# Tuning a minibinder against a terminase small subunit

The target is the terminase small subunit from Mycobacteriales, or possibly one domain of it: MPRGLGTEGQKLWKGIVGEFDLGAEPHKVRILSDACATADVIKRLDDAARKAPLTVKGSMGQEVINPLIAQAQTARGQLAQLLGRLNFAGQDDD

The starting design is an 84-residue minibinder: DRSERRIRFVLKLAILLLEALVEDYGDLFSNVFRRAANDDDDDDDDAESISYILDYLFSSFFDNVENILDFLVNAIEAIREEER

Predicted complex (target, then binder):
Amino acid sequence: MPRGLGTEGQKLWKGIVGEFDLGAEPHKVRILSDACATADVIKRLDDAARKAPLTVKGSMGQEVINPLIAQAQTARGQLAQLLGRLNFAGQDDD
Amino acid sequence: DRSERRIRFVLKLAILLLEALVEDYGDLFSNVFRRAANDDDDDDDDAESISYILDYLFSSFFDNVENILDFLVNAIEAIREEER
Repeated sequence: MPRGLGTEGQKLWKGIVGEFDLGAEPHKVRILSDACATADVIKRLDDAARKAPLTVKGSMGQEVINPLIAQAQTARGQLAQLLGRLNFAGQDDD
Repeated sequence: DRSERRIRFVLKLAILLLEALVEDYGDLFSNVFRRAANDDDDDDDDAESISYILDYLFSSFFDNVENILDFLVNAIEAIREEER
């Protein structure tokens, strides 16, 4: 398990390696590590956004969604994409 | 058997992602409604801002639900196709 994972990253790591053996596939281990780190980033962004305003002023004075909220939603999309790249059906014994 | 176990795991993972999403957006929507409730002493532009925020939150919520469902469906189809 990569060092430095927070609570959310560790939960995701343990869940996946408990069901899938990734030892022979280092690229999938890298993808899983990135997914776990992304889960931690989402948690940090959500926690920060809870303490910040929902919107900020844009460059033209218009009200826009706080970048912390927007980046959290982008990271959620990235997490789903990373999990999709693990290709759970690509296990060698099936 | 193995394919069935993998499908259950992928489903469990999708449910965990969805639960986290719902919890997060629940907090965001509560924040919006709290802002709306505290807007009694402010002007009309806050109502327009709340509408904008709600539109963003609903749109991004359903986009993320779609991403999770796409992951789930594609993973299940791949597992079933390998089984044949």

Two binder helices lie across a site that includes the target's hydrophobic F20, L54, I65, I69, L83 and F88, along with its polar E19, D46, Q73 and R76. All structures and outcomes here are computed, not measured.

Each trial alters the template, the best design so far, and only improvements are carried forward. Changed residues are always the binder's, and their partners are the target's.

## 1. A20D + L21T

A20 and L21, on the first helix, only graze target R76. Does the binder bind better with A20D + L21T?

Prediction: Yes, better. This becomes the template.

Both new residues still only graze R76, while binder A75 gains contact with target F88. A more polar, acidic surface may suit the arginine, though neither change is tested alone.

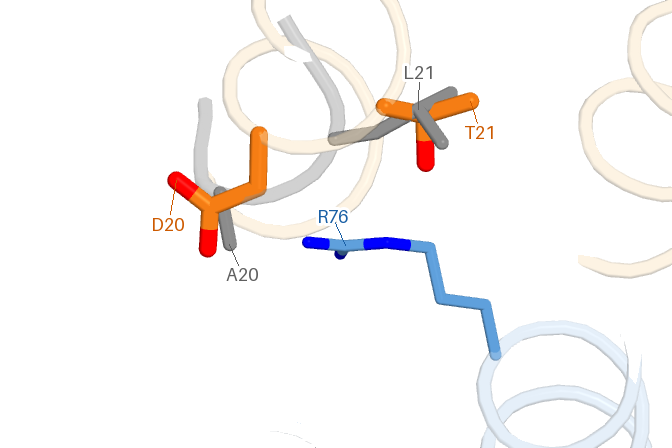
A20D and L21T beside target R76, with old side chains in gray, new ones in orange and target residues in blue. Throughout, dashed lines are the polar contacts of just the one model drawn; only those that persist from model to model count as bonds in the text.

## 2. D24S + Y52R

D24 forms a salt bridge with target R76 but sits near the like-charged D46. Y52, on the second helix, rests on V64 and I65 and hydrogen-bonds to the I65 backbone. Can D24S + Y52R be regarded as beneficial?

Prediction: Yes, highly beneficial. This is the new template.

S24 hydrogen-bonds to Q73 and R76, while R52 merely brushes Q62. Serine plausibly relieves repulsion from D46 while still engaging R76, but either change could carry the gain.

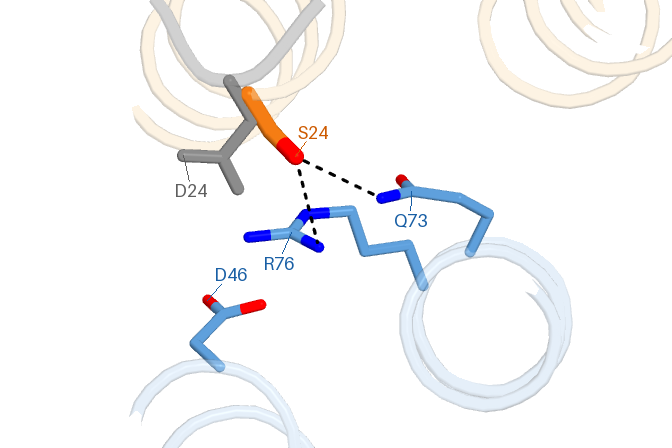
D24S with target D46, Q73 and R76.

## 3. R6N + I53A

R6 lies against target F20 and hydrogen-bonds to the E19 backbone. I53 lightly touches T55 and I65. Does R6N + I53A leave affinity intact?

Prediction: No, affinity drops sharply.

N6 hardly reaches F20, A53 meets L54, and the binder shifts, breaking the salt bridge from its R5 to target E19. Asparagine is probably too short to replace arginine here.

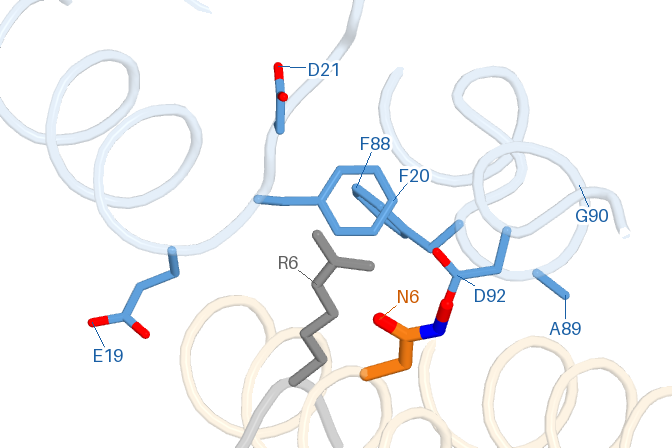
R6N near target E19, F20 and D21.

## 4. S24V + N31R

S24 hydrogen-bonds to target Q73 and R76, and N31 rests on L54. If built, would S24V + N31R beat the template?

Prediction: Probably not; they'd be even.

V24 trades its hydrogen bonds for packing against R76. R31 keeps L54 and bonds to the backbone of A49 and A52. The changes may cancel, or being uncharged may be what counts at position 24.

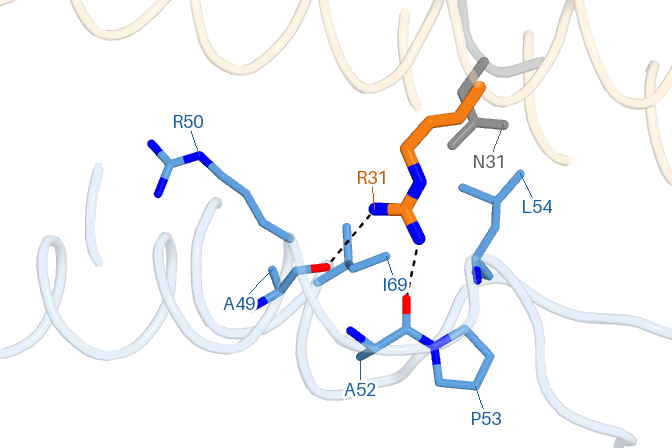
N31R with target A49, A52 and L54.

## 5. I53L + A78G

I53 skims target T55 and I65, as A78 does N87 and A89. Does the binder bind better with I53L + A78G?

Prediction: No, about the same.

L53 sits more snugly on T55 and I65, and G78 stays marginal. Losses elsewhere, including binder F71 against target F88, may offset the added packing.

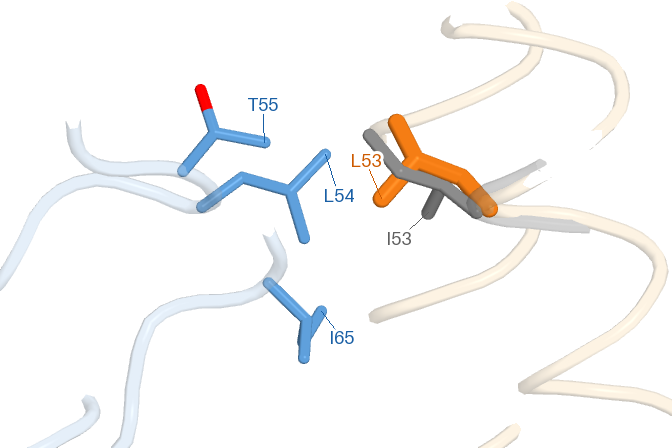
I53L with target L54, T55 and I65.

## 6. L13V + S49E

L13 contacts target L12, and S49 lies against E63. Can L13V + S49E be regarded as beneficial?

Prediction: No, it is detrimental.

V13 loses L12 and only brushes L83. E49 hydrogen-bonds to the E63 backbone, but puts one acid beside another. Lost hydrophobic reach or repulsion could be responsible.

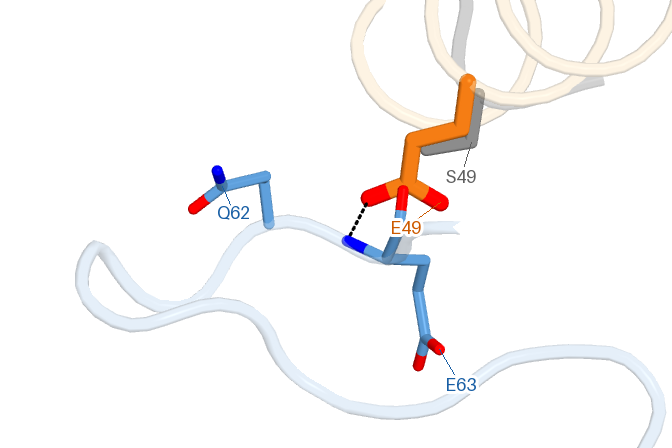
S49E beside target Q62 and E63.

## 7. S60A + N67Q

S60 has no stable partner, while N67 rests on target Q81. Does S60A + N67Q leave affinity intact?

Prediction: No, affinity drops.

A60 meets Q73, and Q67 moves to G77. Binder S24 and Y25 both lose their contacts with Q73, a rearrangement that may outweigh a new salt bridge from binder D27 to target R50.

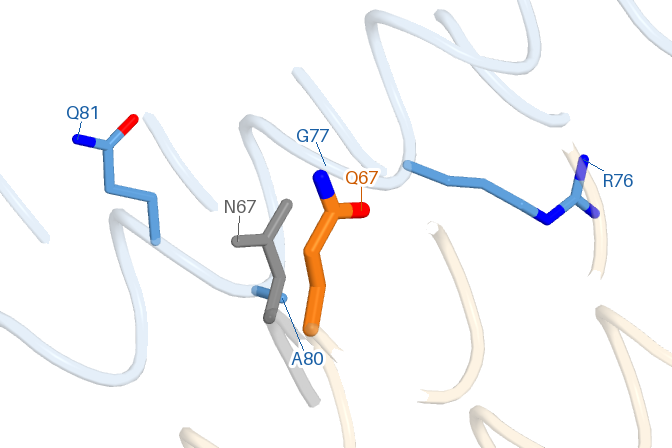
N67Q with target G77, A80 and Q81.

## 8. V10I + N64R

V10 nestles against target F20 and F88. N64 hydrogen-bonds to the backbone of Q73 and G77. If built, would V10I + N64R beat the template?

Prediction: Probably not; it would fall far short.

I10 keeps both partners. R64 loses the G77 bond and brings positive charge close to R76, which loses its bond to binder S24. Bulk and charge at position 64 are the likelier problem.

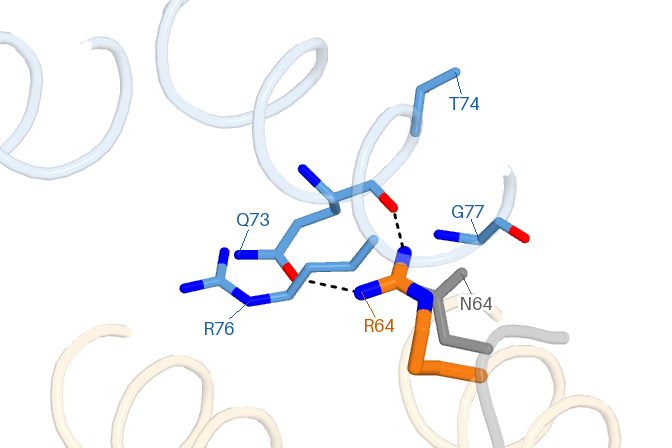
N64R with target Q73, R76 and G77.

## 9. R35T + E82S

R35 hydrogen-bonds to target T55, and E82 leans on A89. Does the binder bind better with R35T + E82S?

Prediction: No, about the same.

T35 just grazes L54, and S82 has no lasting contact. Both original interactions seem dispensable, perhaps because they lie at the ends of the interface.

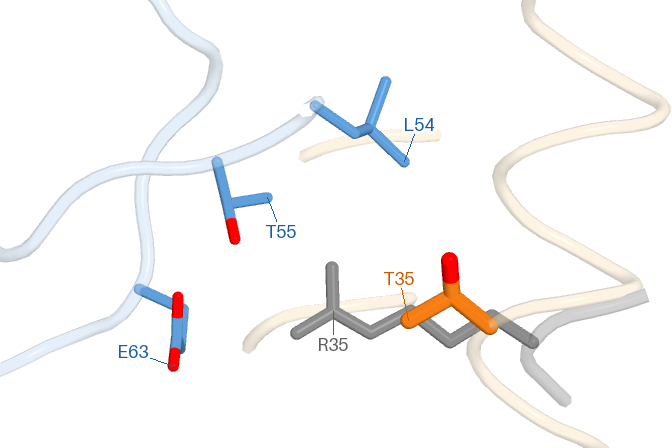
R35T near target L54, T55 and E63.

## 10. N64F + E82W

N64 bonds to the target backbone at Q73 and G77, while E82 touches A89. Can N64F + E82W be regarded as beneficial?

Prediction: No, it is strongly detrimental.

W82 spreads over A89, G90 and D92. F64 lies against R76 but cannot make the backbone bonds. As with R64, binder S24 loses its bond to R76, suggesting that large side chains disrupt this polar cluster.

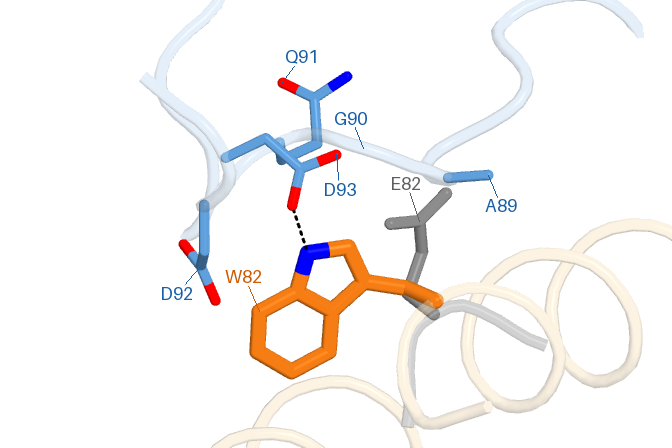
E82W with target A89, G90 and D92.

## 11. L28I + E82R

L28 sits on target I69, and E82 on A89. Does L28I + E82R leave affinity intact?

Prediction: Yes, affinity is intact.

I28 keeps I69 and adds Q73, so the hydrophobic contact survives. R82 bonds to the A89 backbone and reaches Q91. Tolerating even a charge reversal suggests that position 82 matters little.

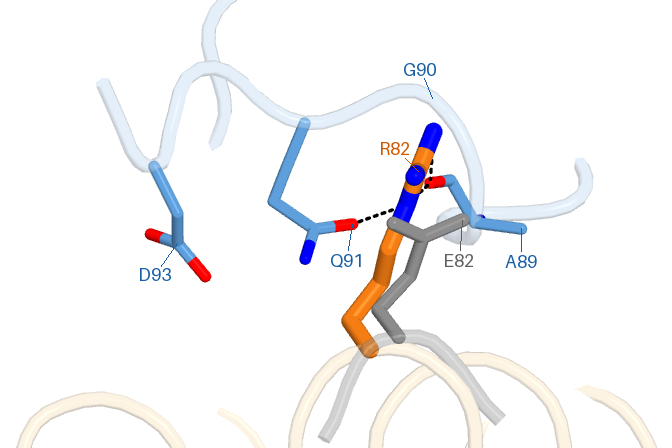
E82R with target A89, G90 and Q91.

## 12. Y25N + Y56I

Y25 lies against target Q73, and Y56 covers I65 and A70. If built, would Y25N + Y56I beat the template?

Prediction: Probably not; it would fall far short.

N25 hydrogen-bonds to Q73, and I56 keeps I65 but loses A70. The smaller side chains probably cannot replace the surface that two aromatic rings bury.

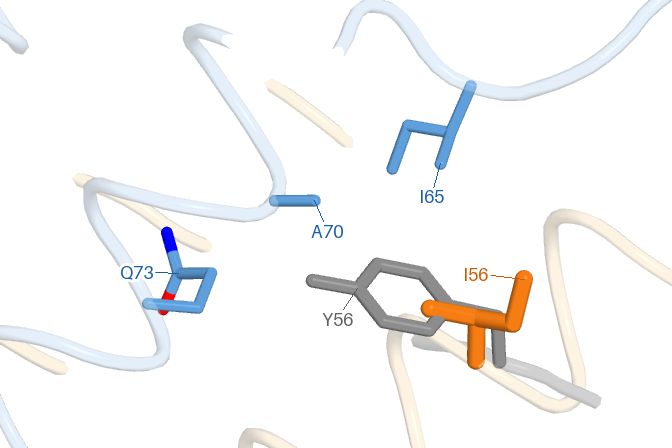
Y56I with target I65, A70 and Q73.

## 13. L17I + L28K

L17 contacts target L79, and L28 contacts I69. Does the binder bind better with L17I + L28K?

Prediction: No, worse.

I17 only skims L79 and L83, while K28 lies across L54 and I69. Since isoleucine is tolerated at 28, placing a charge on this hydrophobic patch may be costly, as may looser packing at 17.

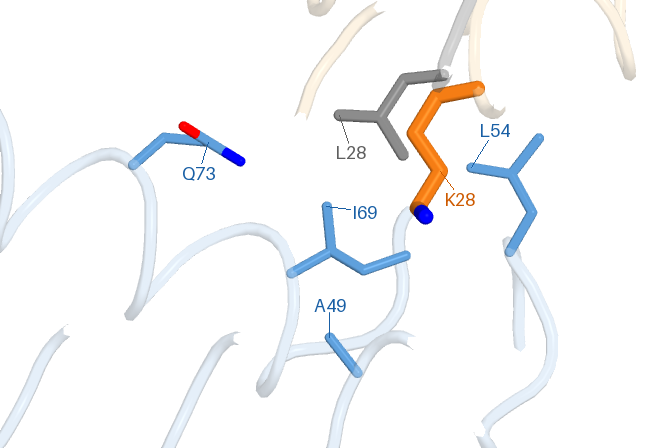
L28K with target L54, I69 and Q73.

## 14. R5K + A78W

R5 forms a salt bridge with target E19, and A78 grazes N87 and A89. Can R5K + A78W be regarded as beneficial?

Prediction: No, it is detrimental.

K5 preserves the salt bridge, and W78 settles against N87. The contacts don't explain the loss, though tryptophan may be too large beside this loop.

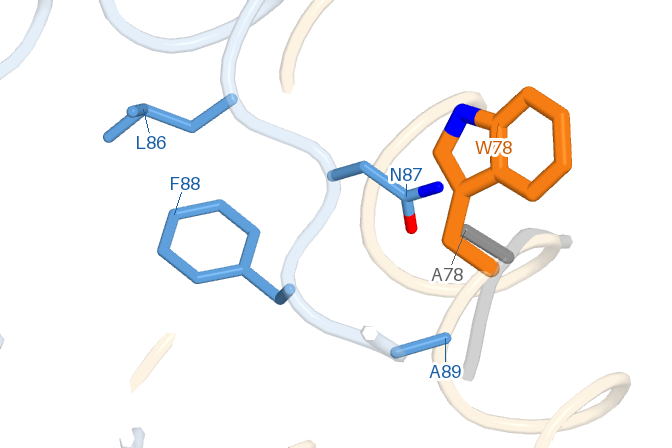
A78W beside the target loop at N87, F88 and A89.

## 15. T21K + Y56Q

T21 lightly touches target R76, and Y56 spans I65 and A70. Does T21K + Y56Q leave affinity intact?

Prediction: No, affinity drops steeply.

K21 hydrogen-bonds to Q73 but places its charge near R76, while Q56 scarcely reaches I65. Repulsion and the missing ring probably both hurt, echoing trials 8 and 12.

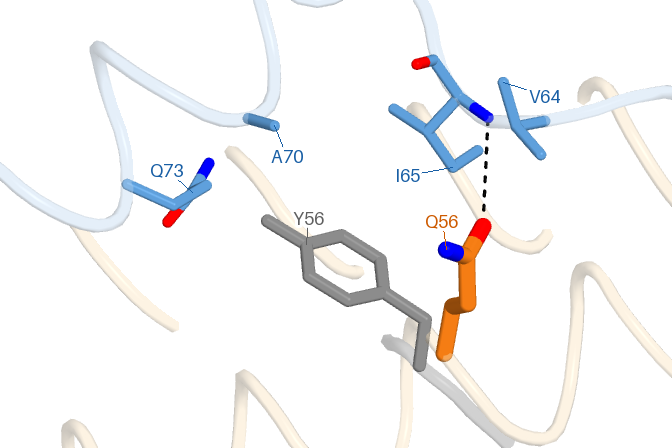
Y56Q with target I65, A70 and Q73.

## 16. R6Y + A78V

R6 bonds to the backbone of target E19 and rests on F20. A78 brushes N87 and A89. If built, would R6Y + A78V beat the template?

Prediction: Probably not; it would fall far short.

Y6 keeps F20 but, like N6, lacks the backbone bond, which may be the shared weakness. V78 hardly touches N87, yet neighboring binder I79 and E82 lose their contacts, so extra bulk may contribute.

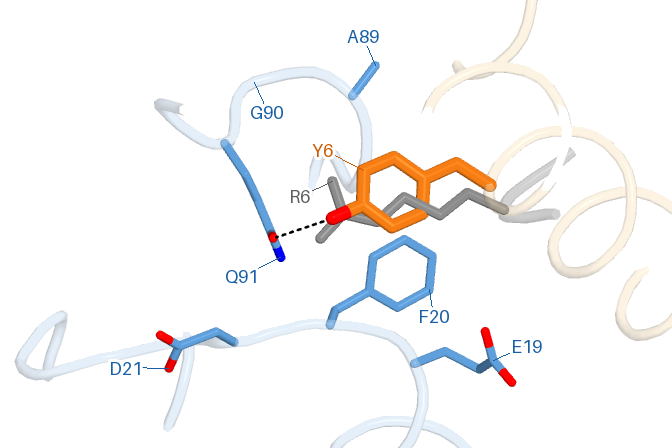
R6Y with target E19, F20 and D21.

## What this target wants

The best design comes from trial 2, carries A20D + L21T + D24S + Y52R, and is predicted to bind far better than the start: DRSERRIRFVLKLAILLLEDTVESYGDLFSNVFRRAANDDDDDDDDAESISRILDYLFSSFFDNVENILDFLVNAIEAIREEER

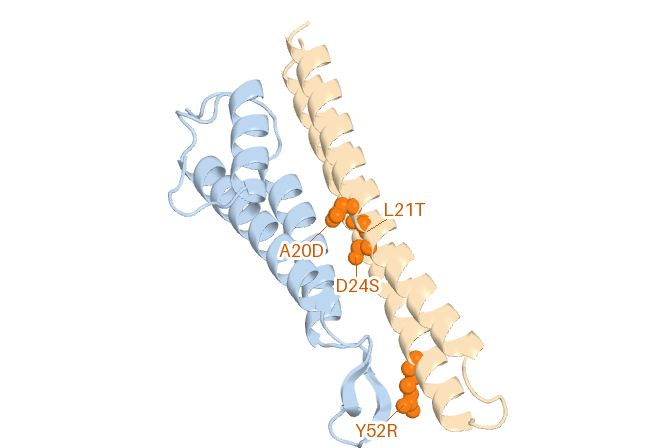
The final complex, with the target in pale blue, the binder in pale orange and the side chains that differ from the start as orange spheres.

Because the changes come in pairs, each position's role is an inference. The predictions favor hydrophobic coverage: binder F9, V10, F71, A75 and I79 around target F20 and F88, leucines at 13 and 17, an aliphatic residue at 28 against I69, and tyrosines at 25 and 56.

Around target R76, they favor a small, uncharged residue at binder position 24 and N64 bonding to the backbone. Binder D20 forms a salt bridge with R76 in this model, though it also lies near target D46. At the end of the site, binder R5 and R6 hold target E19 by its side chain and backbone, respectively. Binder positions 31, 35 and 82 appear flexible.

The predictions argue against positive charge at binder positions 21, 28 or 64, bulk at 64 or 78, and giving up R6 or Y56. Extra contacts alone do not reliably improve predicted binding.